# Shaping a Minibinder Against a Flavobacteriaceae PH Domain-Containing Protein

Target, a PH domain-containing protein from Flavobacteriaceae: MEERKKWLDAVEKFRIDINTIVICPHCEKGNLIVNDVAFDESEINKGGERFIECLTCGKFEIVLYRRPPENWYSKNNTNGLS

Starting minibinder, 80 residues: GKYSYDVVEAPGFEVYMNLEGGNPYFVIQQVSPIKSEKEVEEAERIMIKLMIKYLGKSEKTAKRAIERVVERFLEQQARQ

The site centred on a target strand and the loop after it. The binder's third strand and preceding loop ran alongside, with Ile28, Phe26 and Pro24 making backbone hydrogen bonds to target Ile62, Leu64 and Arg66. On one flank lay a target helix bearing Arg4, Leu8, Val11 and Glu12. On the other, the binder's helices covered target Phe39, Phe51 and Phe60.

All structures and binding effects described here were computed by a predictive model, and none was measured. Each mutant was compared with its parent, the best design up to that point.

## 1. p.Gln80Glu

This mutation was predicted to be tolerated. The binder's terminal glutamine had only grazed target Lys59, whereas glutamate formed a salt bridge with it. Binder Tyr3 and Gln76 lost hydrogen bonds, perhaps offsetting the gain, and the starting design remained the parent.

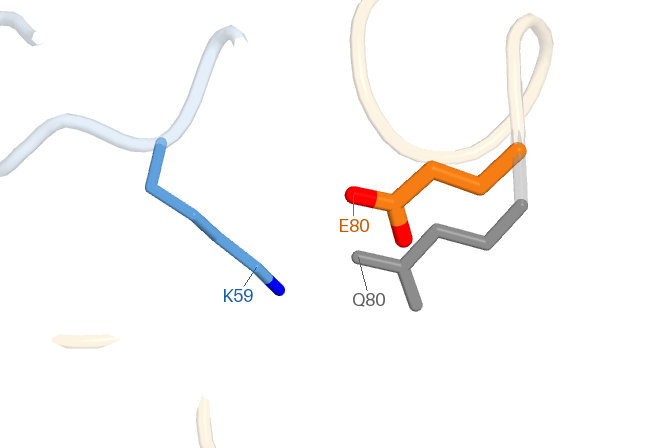
The p.Gln80Glu mutation, with the old side chain in gray, the new one in orange and target Lys59 in blue. Throughout, dashed lines are the polar contacts of just the one model drawn; some don't hold up in repeat predictions, and the text doesn't count them.

## 2. p.Asn23Glu

Computed binding hardly moved, and the mutation was not kept. Binder Asn23, in a loop, had rested against target Arg67 and hydrogen-bonded to its backbone. Glutamate made only glancing contact, forming no salt bridge despite its complementary charge.

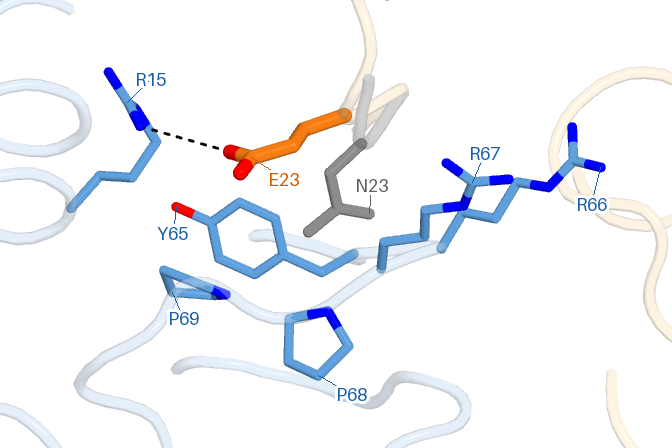
The p.Asn23Glu mutation, with target Arg15 and Tyr65 through Pro69.

## 3. p.Tyr3Ala + p.Pro24Asp + p.Phe26Tyr + p.Ala65Thr

The model found this mutant about as likely to bind as the parent, which stayed. Alanine at binder position 3 gave up the tyrosine's hydrogen bonds to target Glu12 and Arg15. Binder Asp24 and Tyr26 preserved the pairing with target Arg66 and Leu64, which uses main-chain atoms, and binder Thr65 still met target Phe39.

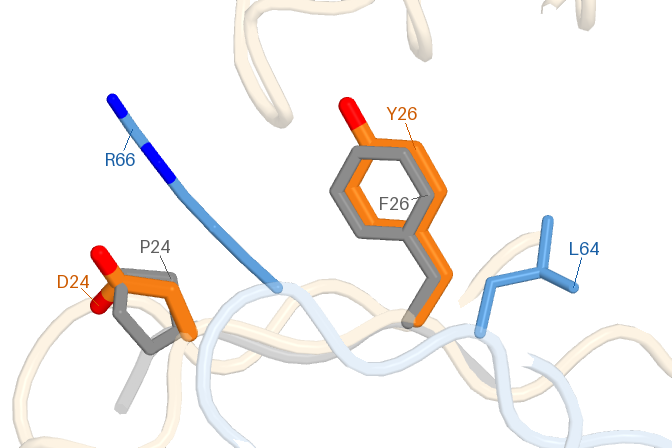
The p.Pro24Asp + p.Phe26Tyr mutations, with target Leu64 and Arg66.

## 4. p.Phe26Leu

Computed binding went up, and this mutant became the parent. Like the phenylalanine before it, leucine in the binder's third strand lay against target Leu64 and paired with its backbone. The contacts therefore did not explain the gain, although a smaller, still hydrophobic side chain may have fitted more comfortably.

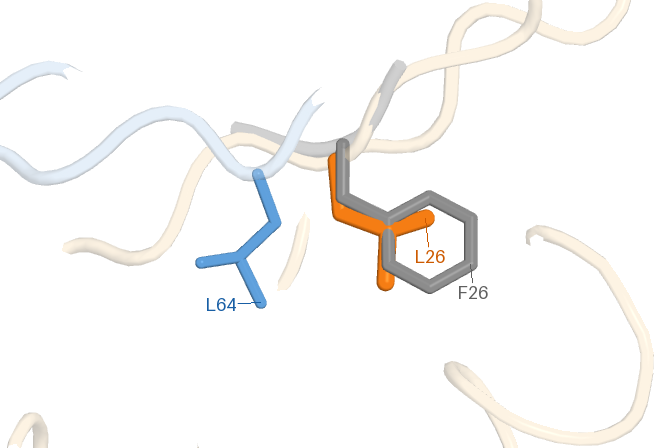
The p.Phe26Leu mutation, with target Leu64.

## 5. p.Tyr3Pro

Proline was predicted to be tolerated, and the parent was retained. Binder Tyr3 had already lost its hydrogen bond to target Glu12 and simply leaned on that residue. Proline did likewise, suggesting that this loop position needed no aromatic ring.

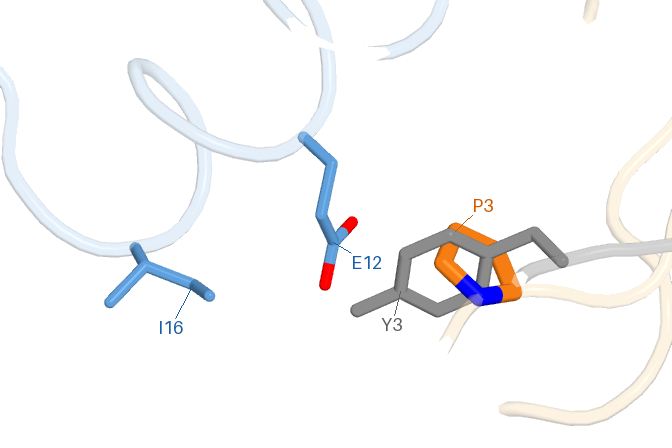
The p.Tyr3Pro mutation, with target Glu12 and Ile16.

## 6. p.Ile28Tyr + p.Val69Lys + p.Arg72Tyr + p.Gln76Ser

This combination was predicted to be severely damaging and was discarded. In the parent, binder Ile28 and Val69 had covered target Leu64 and Ile62, while binder Arg72 and Gln76 lay on target Phe60, with the arginine also bridging to target Glu53. The model could not place the mutant reliably. Added bulk and charge on a hydrophobic surface were plausible causes, but no single mutation could be blamed.

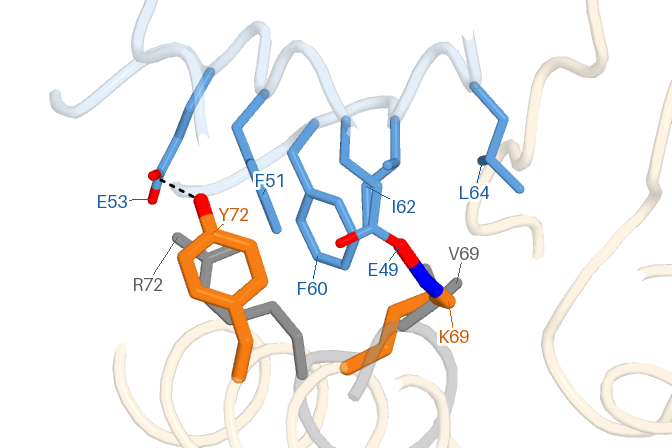
The p.Arg72Tyr + p.Val69Lys mutations, with target Glu49, Phe51, Glu53, Phe60, Ile62 and Leu64.

## 7. p.Tyr3Pro + p.Val40Ala + p.Gly56Glu + p.Gln76Trp

By the model, this mutant was more likely to bind, and all four mutations were carried forward. In the binder's second helix, Trp76 surrendered glutamine's hydrogen bond to target Gly58 but spread across target Gly58, Lys59 and Phe60. Binder Glu56 formed a salt bridge with target Arg66, where glycine had made no lasting contact.

Binder position 40 stayed off the target, and Pro3 had been neutral alone. The broad indole ring and the new charge pair were thus the likelier contributors, though neither was isolated.

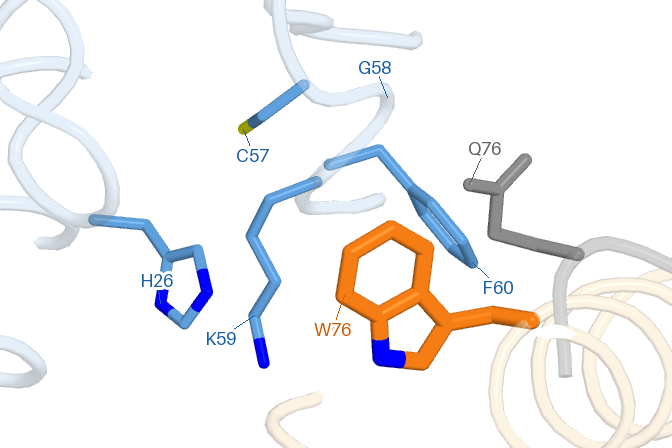
The p.Gln76Trp mutation, with target His26 and Cys57 through Phe60.

## 8. p.Lys49Arg + p.Tyr54Asp + p.Glu56Gly + p.Lys57Tyr

Computed binding stayed level, so the parent stood. Binder Arg49 and Asp54 made no sustained contact, while binder Tyr57 lay against target Phe39 and Arg66 much as lysine had. Restoring glycine at binder position 56 removed the salt bridge to target Arg66, implying that it was either dispensable or compensated for.

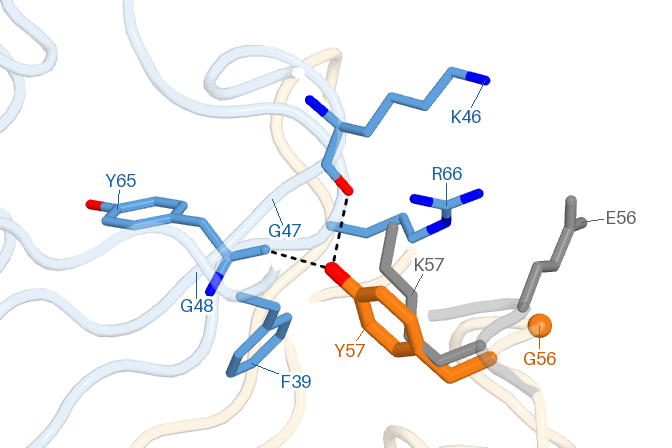
The p.Lys57Tyr + p.Glu56Gly mutations, with target Phe39, Lys46, Tyr65 and Arg66.

## 9. p.Ala65Lys

This mutation was predicted to be advantageous and gave the next parent. Alanine in the binder's second helix had touched only target Phe39. Lysine also reached target Leu64 and formed a salt bridge with target Glu49, which lost its pairing with binder Arg68. A long hydrocarbon stem ending in a positive charge probably suited this hydrophobic patch with an acidic neighbour.

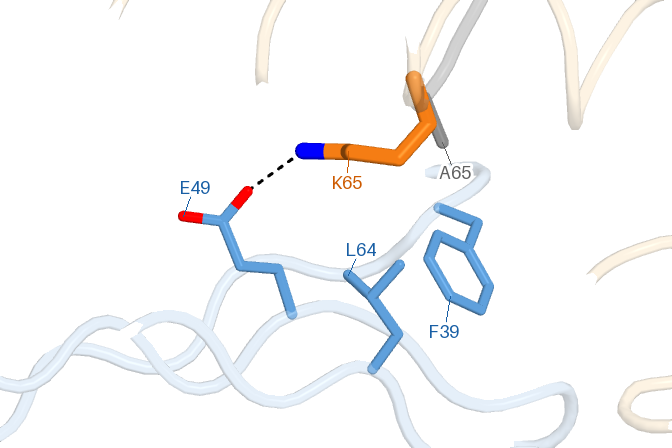
The p.Ala65Lys mutation, with target Phe39, Glu49 and Leu64.

## 10. p.Gln29Arg + p.Glu56Gly + p.Glu71Arg + p.Trp76Ser

Computed binding went down, and the mutant was set aside. Binder Arg29 gained salt bridges to target Glu3 and Glu61, binder position 56 lost its bridge to target Arg66, and position 71 remained off the interface. Binder Trp76 had touched target His26, Lys59 and Phe60, but serine reached only the last. The lost coverage may have outweighed the new charge pairs.

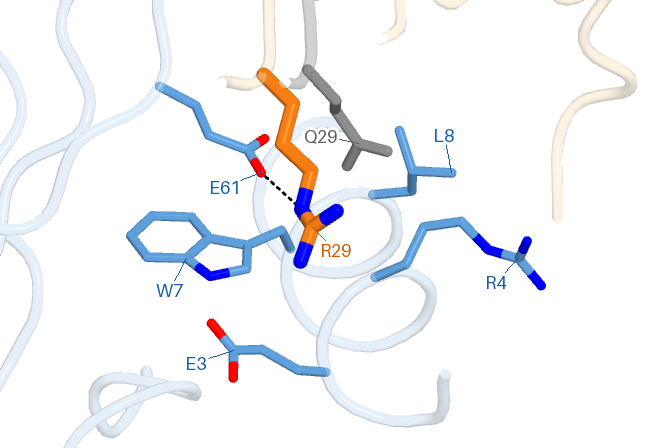
The p.Gln29Arg mutation, with target Glu3, Arg4, Trp7, Leu8 and Glu61.

## 11. p.Arg79Lys

The exchange was predicted to be neutral and was not adopted. Arginine near the end of the binder's second helix had merely brushed target Gly58, and lysine made no persistent contact, so little appeared to be at stake.

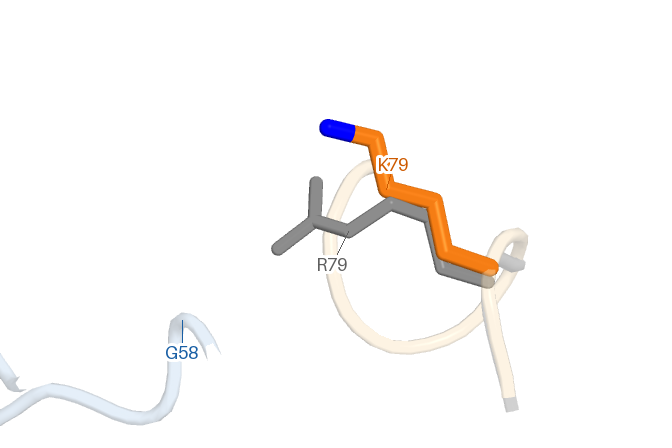
The p.Arg79Lys mutation, with target Gly58.

## 12. p.Leu26Trp

Computed binding fell sharply, and leucine was kept. Tryptophan preserved the backbone bond to target Leu64 and pressed against that residue, but binder Met51 and Leu55 lost their contacts with target Leu64 and Tyr65, respectively. The large ring probably crowded the binder's first helix, consistent with the earlier preference for leucine over phenylalanine.

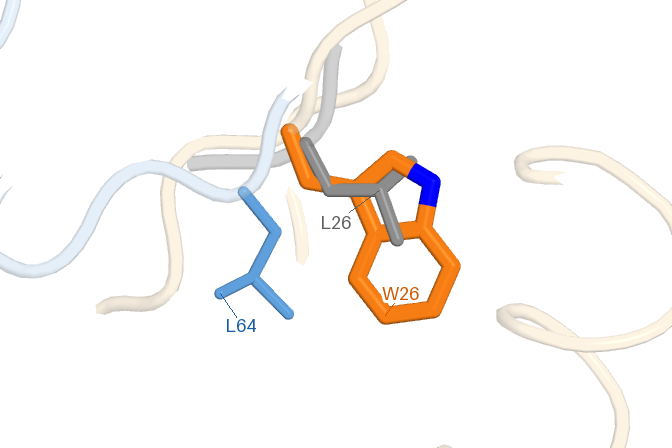
The p.Leu26Trp mutation, with target Leu64.

## 13. p.Glu14Gln

The model judged this mutation tolerated, leaving the parent in place. Glu14, in the binder's second strand, had formed a salt bridge with target Arg4, which the uncharged glutamine scarcely reached. That bridge apparently contributed little.

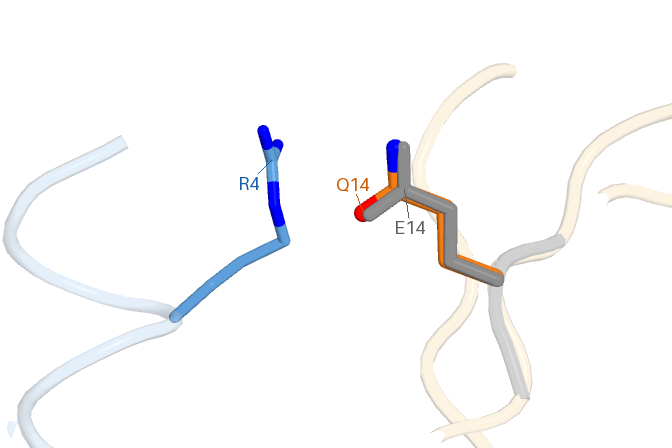
The p.Glu14Gln mutation, with target Arg4.

## 14. p.Tyr25His + p.Leu26Asn + p.Val27Met + p.Phe73Trp

This mutant was far less likely to bind, by the model, and was dropped. The three binder strand positions kept most of their partners, although polar Asn26 now lay against hydrophobic target Leu64. Binder Phe73 had covered target Phe60 and Ile62, whereas tryptophan met target Lys59 instead. Poorer hydrophobic matching was a possible cause, but the four effects could not be separated.

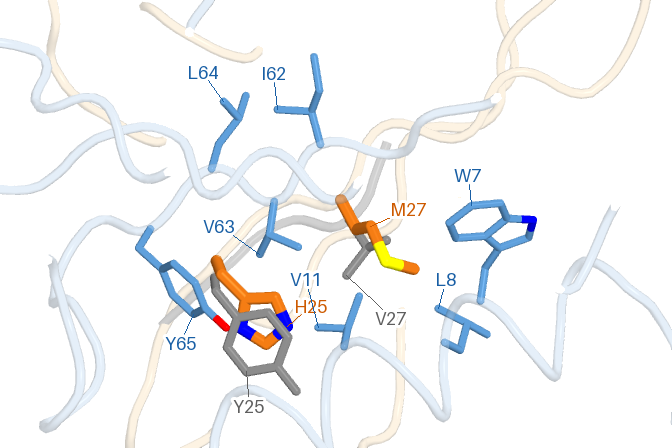
The p.Val27Met + p.Tyr25His mutations, with target Trp7, Leu8, Val11 and Ile62 through Tyr65.

## 15. p.Glu14Leu + p.Tyr25Trp + p.Arg72Lys + p.Arg79Pro

These mutations were predicted to be damaging together and were not retained. Binder Trp25 kept target Val63 and Tyr65 and added target Arg15, but binder Leu14 and Lys72 lacked their predecessors' salt bridges to target Arg4 and Glu49. Binder Pro79 made no stable contact and may have disturbed the end of its helix. Which change mattered most was unresolved.

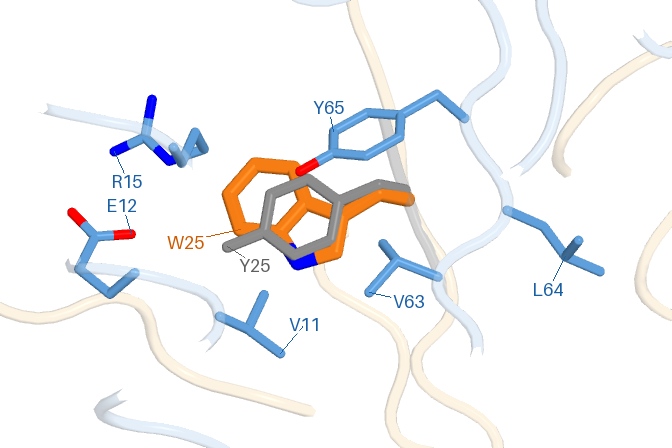
The p.Tyr25Trp mutation, with target Val11, Glu12, Arg15 and Val63 through Tyr65.

## 16. p.Gln29Arg

Alone, this mutation left computed binding essentially unchanged and was not kept. Binder Gln29 had hydrogen-bonded to target Glu61 and the backbone of target Arg4, while arginine lay against target Arg4 and Trp7 without a salt bridge. Together with mutant 8, this pointed indirectly to the loss of binder Trp76 as the main liability in mutant 10.

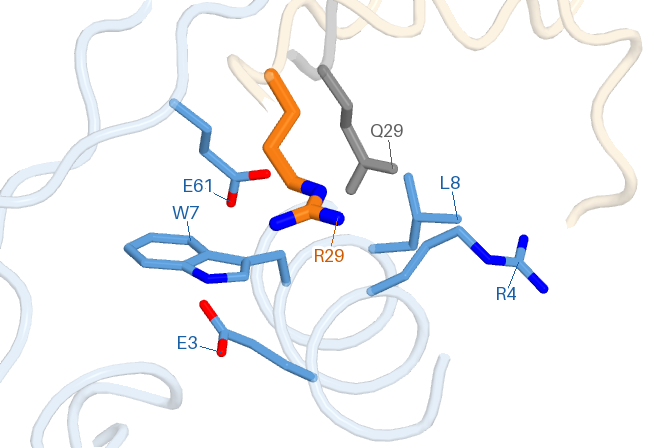
The p.Gln29Arg mutation, with target Glu3, Arg4, Trp7, Leu8 and Glu61.

## 17. p.Phe13Leu + p.Tyr16Asp + p.Gln29Arg + p.Ser32Arg

Computed binding rose, making this mutant the parent. Binder Asp16 kept the tyrosine's contact with target Leu8 and replaced binder Glu14 as the salt-bridge partner of target Arg4. Binder Arg29 bridged to target Glu61, although it also came close to the like charge of target Arg4. Binder positions 13 and 32 stayed off the interface. The aspartate may have eased repulsion between the two arginines, but the gain could be credited only to the set.

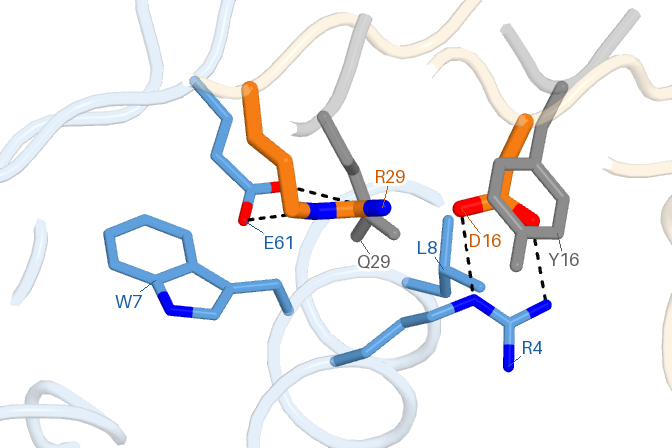
The p.Gln29Arg + p.Tyr16Asp mutations, with target Arg4, Trp7, Leu8 and Glu61.

## 18. p.Pro3His + p.Leu26Ile + p.Ile28Trp + p.Arg29Tyr

The combination was predicted to be highly damaging, and the parent stood. Binder Leu26 and Ile28 had paired with the target strand, and binder Arg29 with target Glu61. No dependable arrangement emerged for the mutant, so its contacts could not be read. As in mutant 6, a large aromatic residue had replaced binder Ile28, a suggestive pattern that fell short of proof.

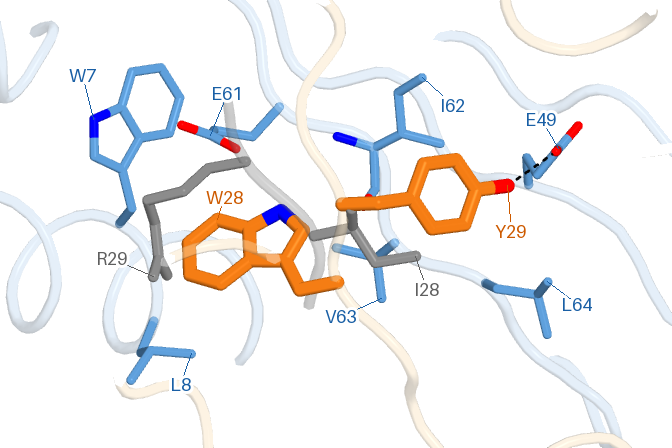
The p.Ile28Trp + p.Arg29Tyr mutations, with target Trp7, Leu8, Glu49 and Glu61 through Leu64.

## The resulting design

Mutant 17 was the best overall and, by the model, far more likely to bind than the starting design. It combined the mutations introduced in mutants 4, 7, 9 and 17, and its interface was predicted with confidence.

Final sequence: GKPSYDVVEAPGLEVDMNLEGGNPYLVIRQVRPIKSEKEAEEAERIMIKLMIKYLEKSEKTAKRKIERVVERFLEWQARQ

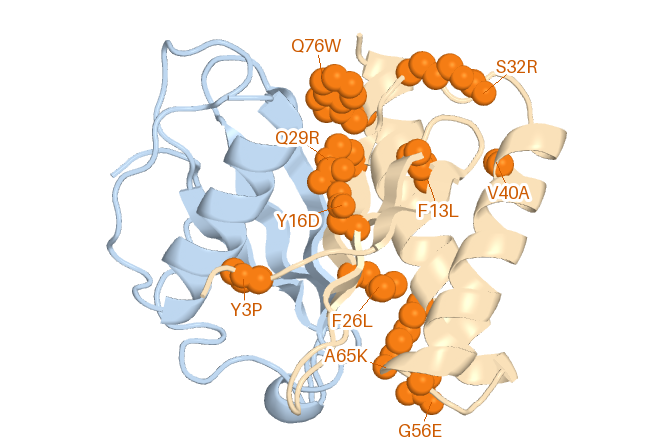
The whole final complex, with the target in pale blue, the binder in pale orange and side chains that differ from the start as orange spheres.

## What the target asked of a binder

The predictions favored a binder whose positions 24, 26 and 28 paired with the backbone of target Arg66, Leu64 and Ile62. Moderate hydrophobic side chains suited this core: leucine at binder position 26, valine at 27 against target Leu8, Val11 and Val63, and isoleucine at 28. Binder Tyr25 added cover for target Val63 and Tyr65.

On the binder's second helix, the favored designs set Phe73 and Trp76 against target Phe60, and Arg72 against target Phe51 and Glu49. Lysine beside target Phe39 was preferred to alanine at binder position 65, although its salt bridge did not persist in the final model. On the opposite flank, acidic binder Asp16 and basic Arg29 were favored as part of one set, pairing with target Arg4 and Glu61.

The predictions argued most directly against tryptophan at binder position 26. They also disfavored combinations containing an aromatic residue at 28, asparagine at 26, tryptophan at 73 or serine at 76. Single changes at binder positions 3, 14, 23, 79 and 80 made little computed difference, even when they created or removed a salt bridge.